Designing a minibinder against a DUF218 protein

The binder covers a patch of helices, strand and loops on a DUF218 domain-containing protein from the Parcubacteria group, where hydrophobic side chains lie among charged ones. Every structure and binding effect here is computed, not measured.

Target sequence: MADAIFVHGWGDLHDEMIELTARVYTESKAKFILLNGAKEYEIGAPGFEYWKEGLIKKHQIPPESVTGIGPASNTLIEAKGLKQFTEEKKISSIIIISVPQHIVRAFLTDLGVISQGQPNVRLYPKSLKKVDWAAPITVHNLSGANENTTRLGRLAAELVRILDYRKRMEGGDTNFIIASPKEGLAHLENET

Starting binder, with three helices: MSDEEESDEEFAEALKVLIKVLASGESDDEEDRKERKKFIRKLRNLKKPKGKTLAEIVEEVEK

Here is the predicted structure of the unmutated complex.
Amino acid sequence: MADAIFVHGWGDLHDEMIELTARVYTESKAKFILLNGAKEYEIGAPGFEYWKEGLIKKHQIPPESVTGIGPASNTLIEAKGLKQFTEEKKISSIIIISVPQHIVRAFLTDLGVISQGQPNVRLYPKSLKKVDWAAPITVHNLSGANENTTRLGRLAAELVRILDYRKRMEGGDTNFIIASPKEGLAHLENET
Amino acid sequence: MSDEEESDEEFAEALKVLIKVLASGESDDEEDRKERKKFIRKLRNLKKPKGKTLAEIVEEVEK
């Protein structure tokens, strides 16, 4: 049971993630499926219109349930848009959906942003349970170049980025809002 | 606690978040579940080495 579903559409496996999102919608009785309104979520990845069409036409989700926020150019801006929506609609529980390699940073970013104003909102991160962690994917490295890596390699990069953002935020940079992994664990272990 | 030790602890905690996400819900069968748990345990032992590039981290994790 959740009031809304928020999807961070970054990464890959978009058809599988759309199917997961539709299944979660049916099971959770959520009123809203929130998507980033951007035309392209990542270089070479489909965006809002592709996701909306898949949910509505392929999986028969009511169009009134699918809402775009943003567009948002990064995970932090997505989380800020989510915060605004949850305040306006008085939402108290949200399922956070992202691909397995991104779900931790997505969840911690949403938690960090939302808990600043709505500390009682419950977040439930969900992702695909089975993926090929050895699968090749392309990432932008810290120098800005494209590098071939694996899904596991992308996970490692995502985790390093969490730590970097935590360090920048703790150093006083207010442009880096993200919950600590310890706060995330506490959130997942506390059902109240 | 030094900055390096604190960073290693946070990295391990982030991996634990992932493990909780992947471990929740249904599993296919006992053999798939055992393989998934072995993979997840390898992730729990992963530490962020100081000064490594993204490529170096990927190479180390895939060993």
């Amino acid at each position: 049971m959740a009031d809304a579903i928020f999807v961070h559409g970054w990464g890959d496996l978009h058809d599988e993630m759309i199917e997961l999102t539709a299944r979660v919608y049916t099971e959770s009785k959520a009123k809203f499926i929130l998507l980033n309104g951007a035309k392209e979520y990542e270089i070479g990845a489909p965006g809002f219109e592709y996701w909306k069409e898949g949910l509505i036409k392929k999986h028969q989700i009511p169009p009134e349930s699918v809402t775009g926020i943003g567009p948002a150019s990064n995970t932090l801006i997505e989380a800020k848009g989510l915060k605004q929506f949850t305040e306006e609609k008085k939402i108290s529980s949200i399922i956070i959906i992202s691909v397995p390699q991104h779900i931790v940073r997505a969840f911690l970013t949403d938690l960090g942003v939302i808990s600043q104003g709505q500390p009682n909102v419950r977040l439930y991160p969900k992702s695909l349970k089975k993926v090929d962690w050895a699968a090749p994917i392309t990432v932008h490295n810290l120098s800005g170049a494209n590098e071939n890596t694996t899904r596991l390699g992308r996970l490692a990069a995502e985790l390093v980025r969490i730590l970097d953002y935590r360090k920048r935020m703790e150093g006083g940079d207010t442009n880096f809002i993200i919950a600590s992994p310890k706060e995330g664990l506490a959130h997942l272990e506390n059902e109240t | 606690m030094s900055d390096e030790e604190e960073s290693d602890e946070e990295f391990a905690e982030a991996l634990k978040v992932l493990i909780k996400v992947l471990a929740s819900g249904e599993s296919d069968d006992e053999e798939d579940r055992k393989e998934r748990k072995k993979f997840i345990r390898k992730l729990r032992n992963l530490k962020k080495p100081k000064g490594k590039t993204l490529a170096e981290i990927v190479e180390e994790v895939e060993k």

Each variant is compared with the incumbent, the best design so far. Swaps are always in the binder, and three-letter names denote target residues unless marked as the binder's.

1. True or false: swapping alanine 23 to glycine and glutamate 62 to arginine weakens binding. The alanine, in helix 1, grazes Lys129; the glutamate, in helix 3, grazes Thr150 and Gly153. Prediction: false; binding barely shifts, and the incumbent stays. The glycine still brushes Lys129 and the arginine finds no steady partner. Both positions seem marginal in this pose.

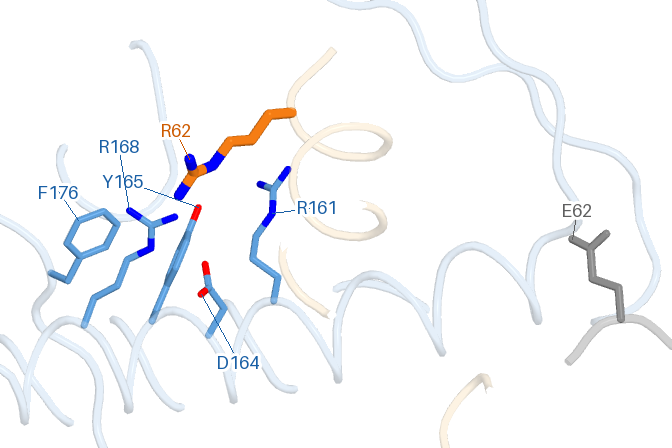
Glutamate 62 to arginine, overlaid near target Arg161, Asp164 and Tyr165, with the old side chain gray, the new one orange and target residues blue. Throughout, dashed lines are the polar contacts of just the one model drawn; the text follows the consensus of the predictions, so the two can differ.

2. True or false: swapping glutamate 10 to isoleucine and glutamate 13 to isoleucine strengthens binding. In helix 1, the first touches Leu163 and Pro181 and pairs with Arg166 near Glu170; the second touches Pro181, Lys182 and Leu185. Prediction: false; binding gets far weaker. No reliable pose emerges, so the cause is uncertain, though this partly charged edge may suit polar side chains.

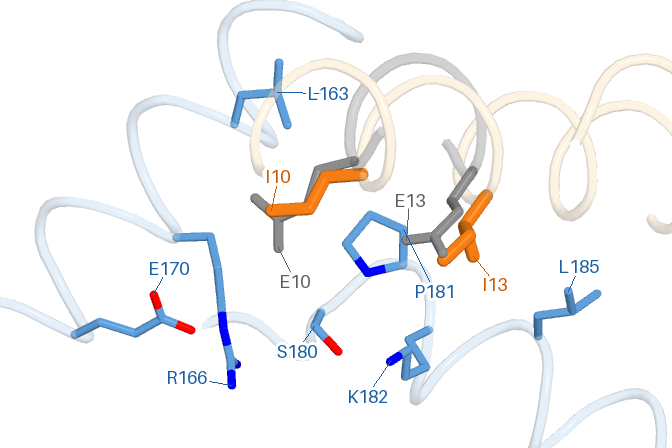
Glutamate 10 to isoleucine and glutamate 13 to isoleucine, with target Arg166, Pro181 and Lys182.

3. Does swapping serine 7 to aspartate and phenylalanine 39 to leucine improve recognition? The serine, in helix 1, skims Leu163; the phenylalanine, in helix 2, rests on Trp133 and Leu152. Prediction: yes, recognition improves, and this becomes the incumbent. Neither new residue makes steady contact, but the binder shifts, bringing its Leu43 onto Ala156 and separating its Glu10 from Arg166 and Glu170. The gain may come from this repositioning.

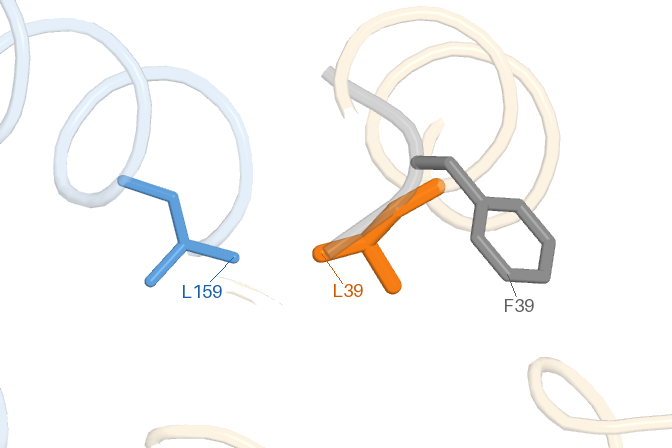
Phenylalanine 39 to leucine, overlaid near target Leu159.

4. Following phenylalanine 11 to leucine and arginine 36 to lysine, how does the variant compare with the incumbent? These residues, in helices 1 and 2, currently have no steady target contact. Prediction: it binds worse and is dropped. The pose shifts, the leucine reaches Leu159, and binder Glu10 pairs with Arg166 again. These added contacts do not explain the loss.

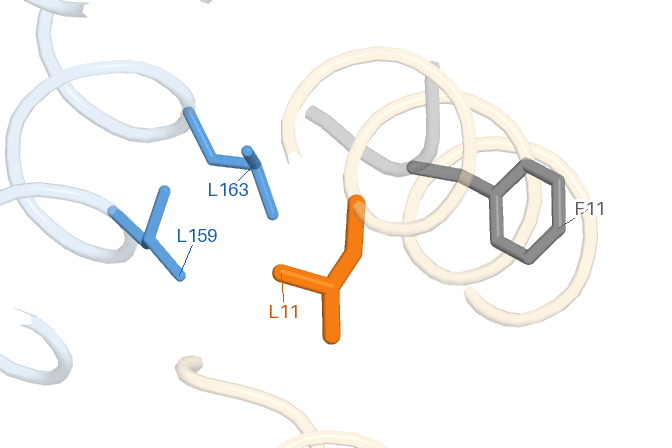
Phenylalanine 11 to leucine, overlaid near target Leu159 and Leu163.

5. True or false: swapping leucine 43 to lysine and lysine 52 to serine weakens binding. The leucine lies against Leu152, Leu155 and Ala156; the lysine, in a loop, has no steady partner. Prediction: true, binding weakens. The binder shifts, leaving the new lysine just brushing Leu163 and the serine free. A charged side chain probably suits the leucine's hydrophobic site poorly.

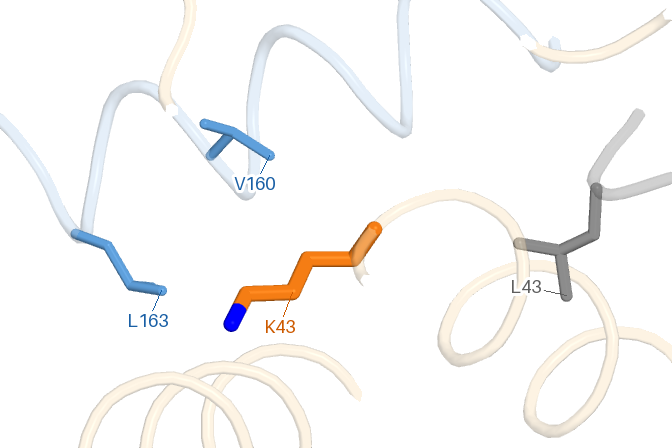
Leucine 43 to lysine, overlaid near target Val160 and Leu163.

6. True or false: swapping glutamate 4 to tyrosine and arginine 36 to proline strengthens binding. Neither the glutamate, early in helix 1, nor the arginine holds the target steadily. Prediction: true, binding improves greatly, giving a new incumbent. The tyrosine lies against Arg23 and the proline skims Leu163. The pose shifts, bringing binder Leu22 onto Ile162 and Leu163, and binder Leu39 onto Leu159. Better hydrophobic packing may explain the gain, but neither swap can be credited alone.

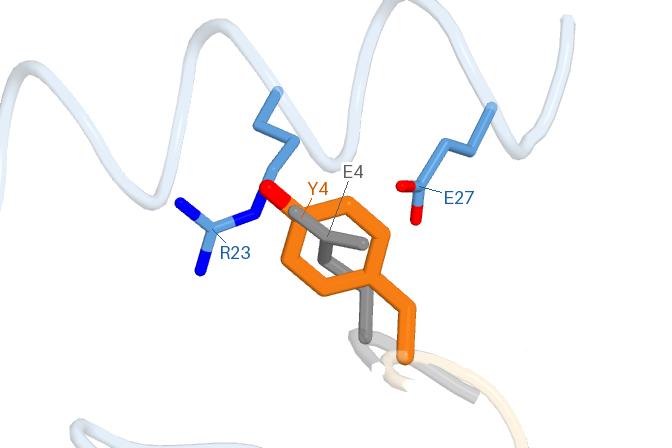
Glutamate 4 to tyrosine, with target Arg23 and Glu27.

7. Does swapping leucine 15 to phenylalanine and valine 21 to isoleucine improve recognition? Both are in helix 1, where the leucine now nestles among Val104, Pro125 and Leu188 and the valine has no steady contact. Prediction: no, recognition worsens sharply. The binder docks differently, with the phenylalanine on Leu159 and the isoleucine on Ile103 and Pro125. The ring may be too bulky for the leucine's site.

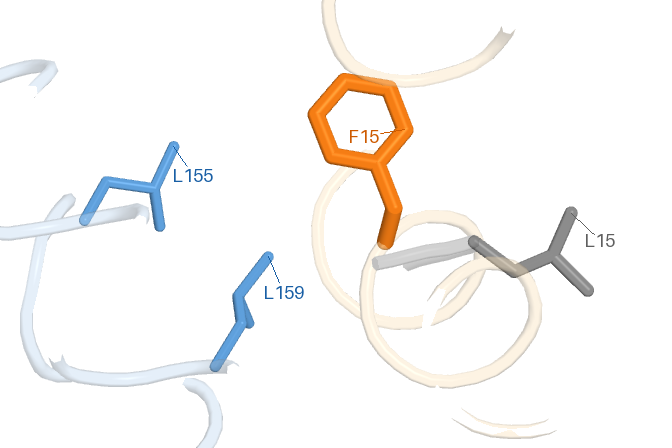
Leucine 15 to phenylalanine, overlaid near target Leu155 and Leu159.

8. Following isoleucine 19 to leucine and lysine 52 to methionine, how does the variant compare? The isoleucine, in helix 1, meets Val104, Phe107, Pro181 and Leu185; the lysine now makes a backbone hydrogen bond to Trp133. Prediction: it binds comparably, so the incumbent stays. The leucine contacts Leu108, Pro181, Gly184 and Leu185, apparently an even hydrophobic trade. The methionine keeps the backbone bond, which needs no lysine side chain.

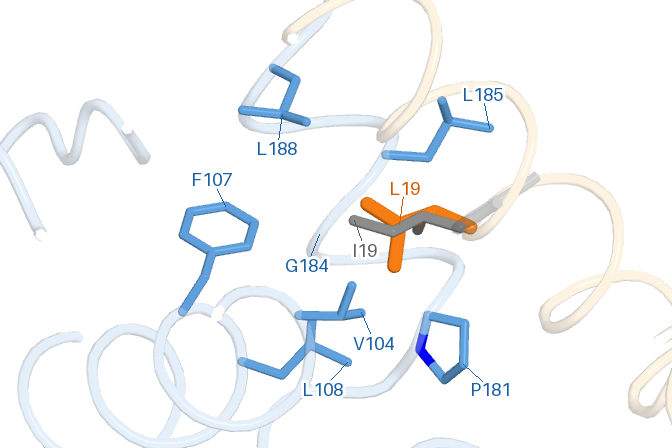
Isoleucine 19 to leucine, with target Leu108, Pro181, Gly184 and Leu185.

9. True or false: swapping isoleucine 19 to leucine and leucine 43 to isoleucine weakens binding. The isoleucine occupies the hollow by Val104 and Phe107, and the leucine covers Leu155 and Ala156. Prediction: false; binding barely changes, and neither swap is kept. Position 19 repacks as before, while position 43 retains its partners and adds Leu152. Both sites seem to accept either isomer.

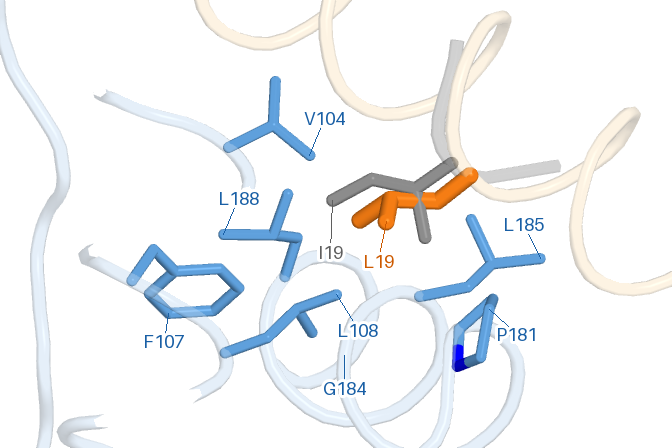
Isoleucine 19 to leucine, with target Val104, Phe107, Leu108 and Leu185.

10. True or false: swapping glutamate 26 to arginine and leucine 43 to methionine strengthens binding. The glutamate, in helix 1, leans on Lys182 and hydrogen-bonds to its backbone; the leucine covers Leu155 and Ala156. Prediction: false; binding gets much weaker. In a different pose, the methionine touches Leu152, Leu155 and Ala156, while the arginine has no steady partner. Repulsion from Lys182 is plausible. The lost hydrogen bond is a poorer explanation, since variants 8 and 9 shed it without apparent cost.

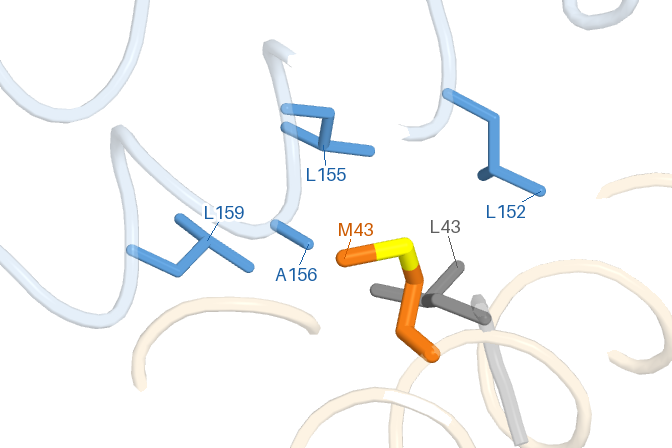
Leucine 43 to methionine, with target Leu152, Leu155 and Ala156.

11. Does swapping leucine 18 to threonine and leucine 22 to proline improve recognition? In helix 1, the first grazes Val104 and the second sits among Leu159, Ile162, Leu163 and Pro181. Prediction: no, recognition is far worse. The pose changes, with the threonine skimming Leu159 and the proline out of steady contact. Proline probably both distorts the helix and removes a hydrophobic anchor.

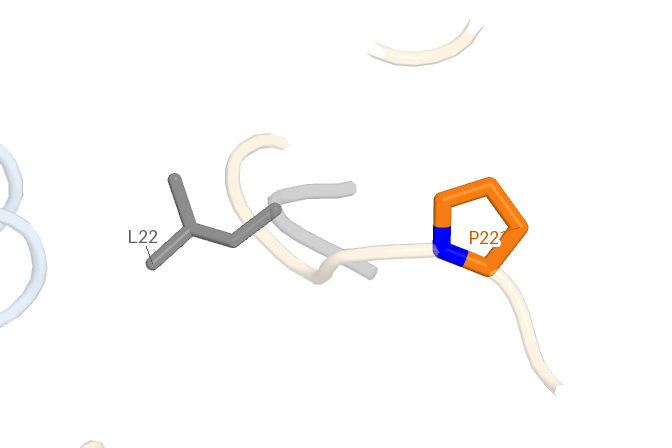
Leucine 22 to proline, overlaid, with no target residue close enough to draw.

12. Following aspartate 8 to tyrosine and isoleucine 57 to valine, how does the variant compare? The aspartate, in helix 1, forms a salt bridge with Lys126 near the like-charged Glu27; the isoleucine, in helix 3, rests on Trp133. Prediction: it binds worse. The tyrosine hydrogen-bonds to Glu191, the valine stays on Trp133, and binder Tyr4 leaves Arg23. Losing the charge pair or trimming the hydrophobic side chain could each be responsible.

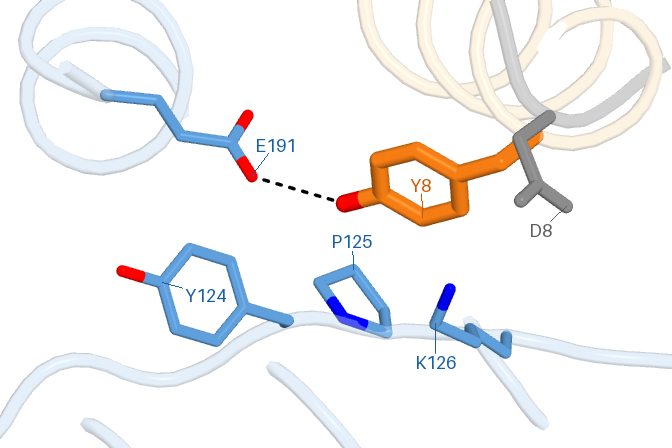
Aspartate 8 to tyrosine, with target Lys126 and Glu191.

13. True or false: swapping lysine 16 to valine and lysine 52 to arginine weakens binding. The first, in helix 1, lies along Leu188 and pairs with Glu191; the second bonds to Trp133 through its backbone. Prediction: true, binding becomes much weaker. The binder sits differently, with the valine on Leu185 and the arginine unengaged. Valine cannot form the salt bridge and favors helices less, either of which may contribute.

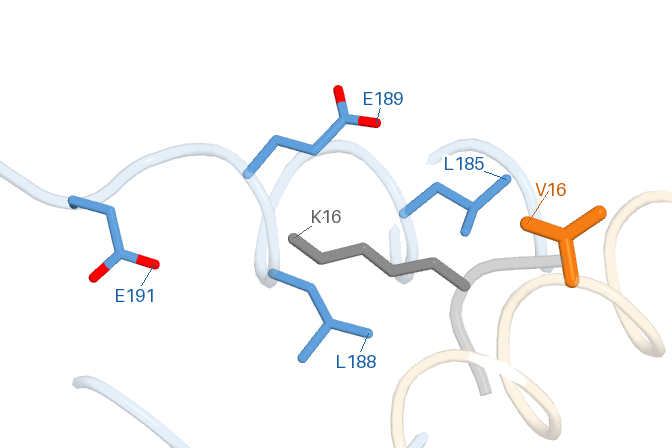
Lysine 16 to valine, with target Leu185, Leu188 and Glu191.

14. True or false: swapping phenylalanine 11 to aspartate and leucine 18 to tyrosine strengthens binding. The phenylalanine now contacts Ile103, Lys126 and Ser127; the leucine grazes Val104. Prediction: false; binding weakens. The aspartate pairs with Lys126 and Lys129, and the tyrosine meets Val104 and Leu155. The new salt bridges may not repay the lost ring, or the tyrosine may crowd the interface.

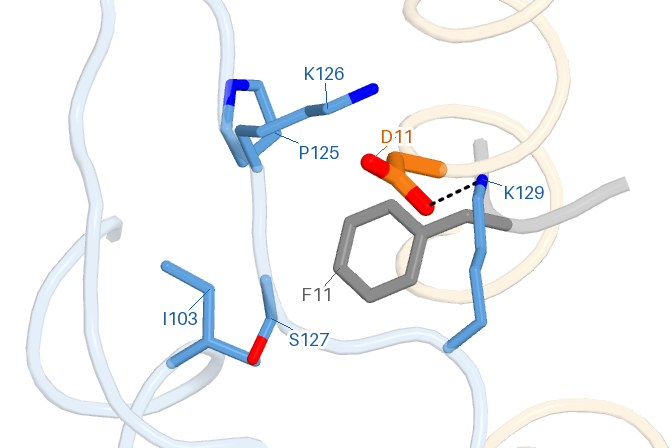
Phenylalanine 11 to aspartate, with target Ile103, Lys126 and Lys129.

15. Does swapping leucine 15 to isoleucine and isoleucine 19 to leucine improve recognition? The leucine touches Val104, Pro125 and Leu188; the isoleucine touches Val104, Phe107, Pro181 and Leu185. Prediction: no; recognition is essentially unaffected, and the incumbent stays. Position 15 keeps only Leu188, and position 19 again reaches Leu108 and Gly184. Preserving size and hydrophobicity seems to be enough here.

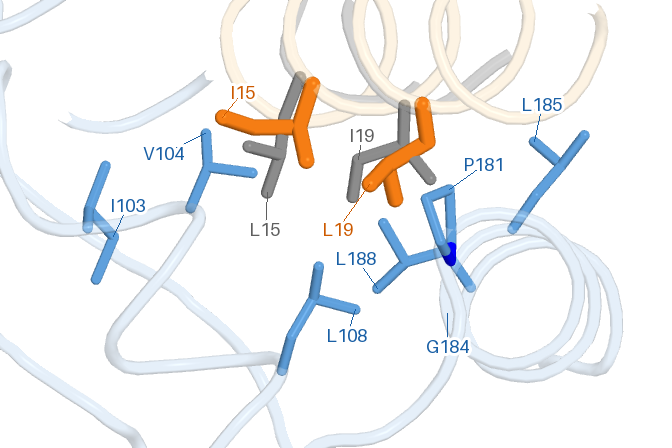
Leucine 15 to isoleucine and isoleucine 19 to leucine, with target Val104, Leu108 and Leu188.

16. Following leucine 22 to glutamate and glutamate 26 to glutamine, how does the variant compare? The leucine fills the site around Leu159, Ile162, Leu163 and Pro181; the glutamate holds Lys182. Prediction: it binds far worse. The pose shifts and the glutamine hydrogen-bonds to Glu170. The new glutamate keeps only Leu163 and pairs with Arg166, close to the like-charged Glu170. As in variant 11, lost hydrophobic packing at position 22 is a likely cause.

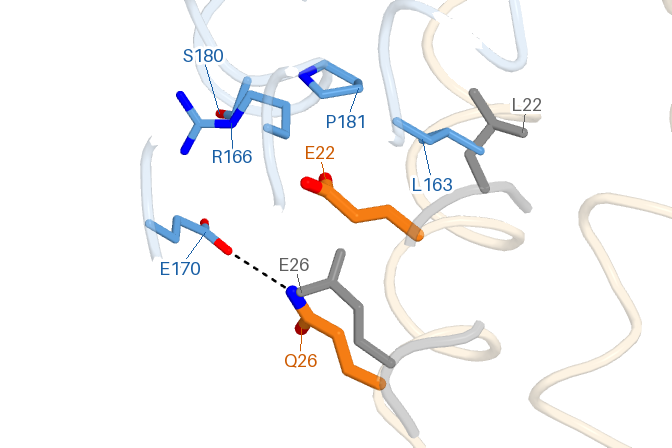
Leucine 22 to glutamate and glutamate 26 to glutamine, overlaid near target Leu163, Arg166 and Glu170.

17. True or false: swapping aspartate 7 to alanine and phenylalanine 11 to tryptophan weakens binding. The aspartate now pairs with Lys129; the phenylalanine lies on Ile103, Lys126 and Ser127. Prediction: false; binding barely moves, and the incumbent stays. The tryptophan keeps those partners and adds Pro125. The alanine only brushes Lys129, but binder Asp8 switches to that lysine from Lys126, perhaps compensating.

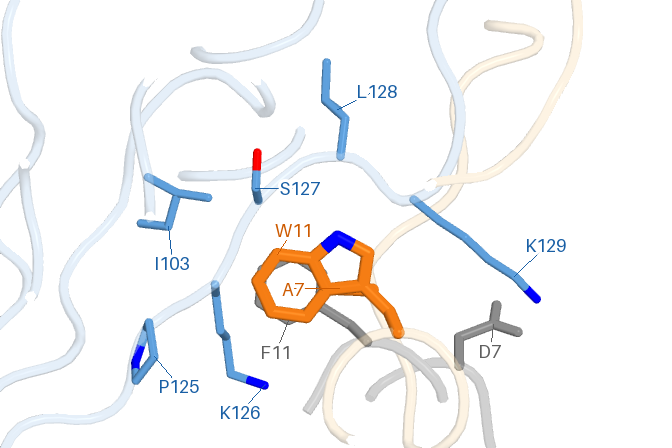
Phenylalanine 11 to tryptophan and aspartate 7 to alanine, with target Ile103, Pro125, Lys126 and Lys129.

18. True or false: swapping aspartate 8 to histidine and isoleucine 57 to glutamate strengthens binding. The aspartate pairs with Lys126, and the isoleucine rests on Trp133. Prediction: false; binding gets far weaker. Both new residues touch the same partners, but the salt bridge is gone and a charge now lies against the tryptophan ring. Either change could account for the loss.

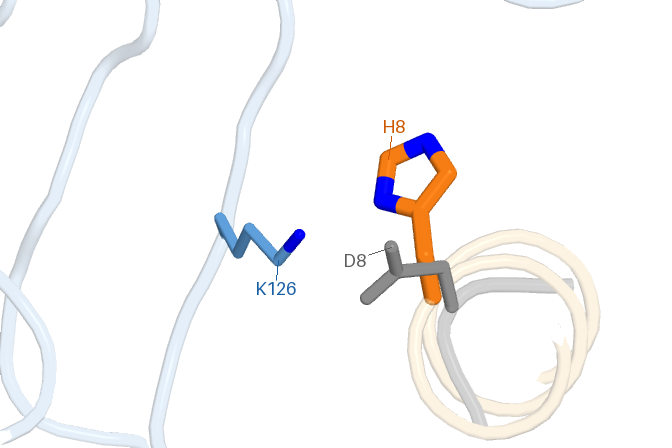
Aspartate 8 to histidine, with target Lys126.

The best design is variant 6, predicted to bind far better than the start, with a confidently modelled interface. It carries glutamate 4 to tyrosine, serine 7 to aspartate, arginine 36 to proline and phenylalanine 39 to leucine.

Final binder: MSDYEEDDEEFAEALKVLIKVLASGESDDEEDRKEPKKLIRKLRNLKKPKGKTLAEIVEEVEK

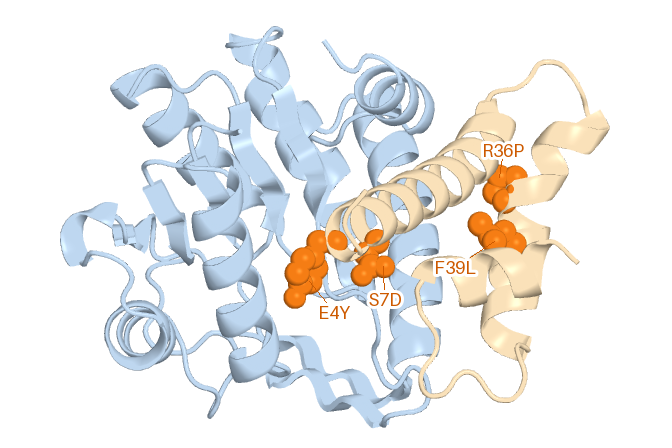
The final complex, with the target pale blue, the binder pale orange and side chains that differ from the start as orange spheres.

What does this target want? The predictions favor a hydrophobic center, with leucine or isoleucine at binder positions 15, 19 and 43, and leucine at 22. These cover the surface around Val104, Phe107, Pro181 and Leu185, and the helix bearing Leu155 to Leu163. They also favor an aromatic ring at 11 against Ile103, and isoleucine at 57 against Trp133. At the rim, they favor aspartate at 8 near Lys126, lysine at 16 near Glu191 and glutamate at 26 near Lys182.

Because the swaps come in pairs, each preference is an inference. With that caution, the predictions argue against charges at binder positions 11, 22, 43 and 57, proline at 22, a bulky ring at 15 and a positive charge at 26. They do not reward new salt bridges bought at the cost of hydrophobic packing.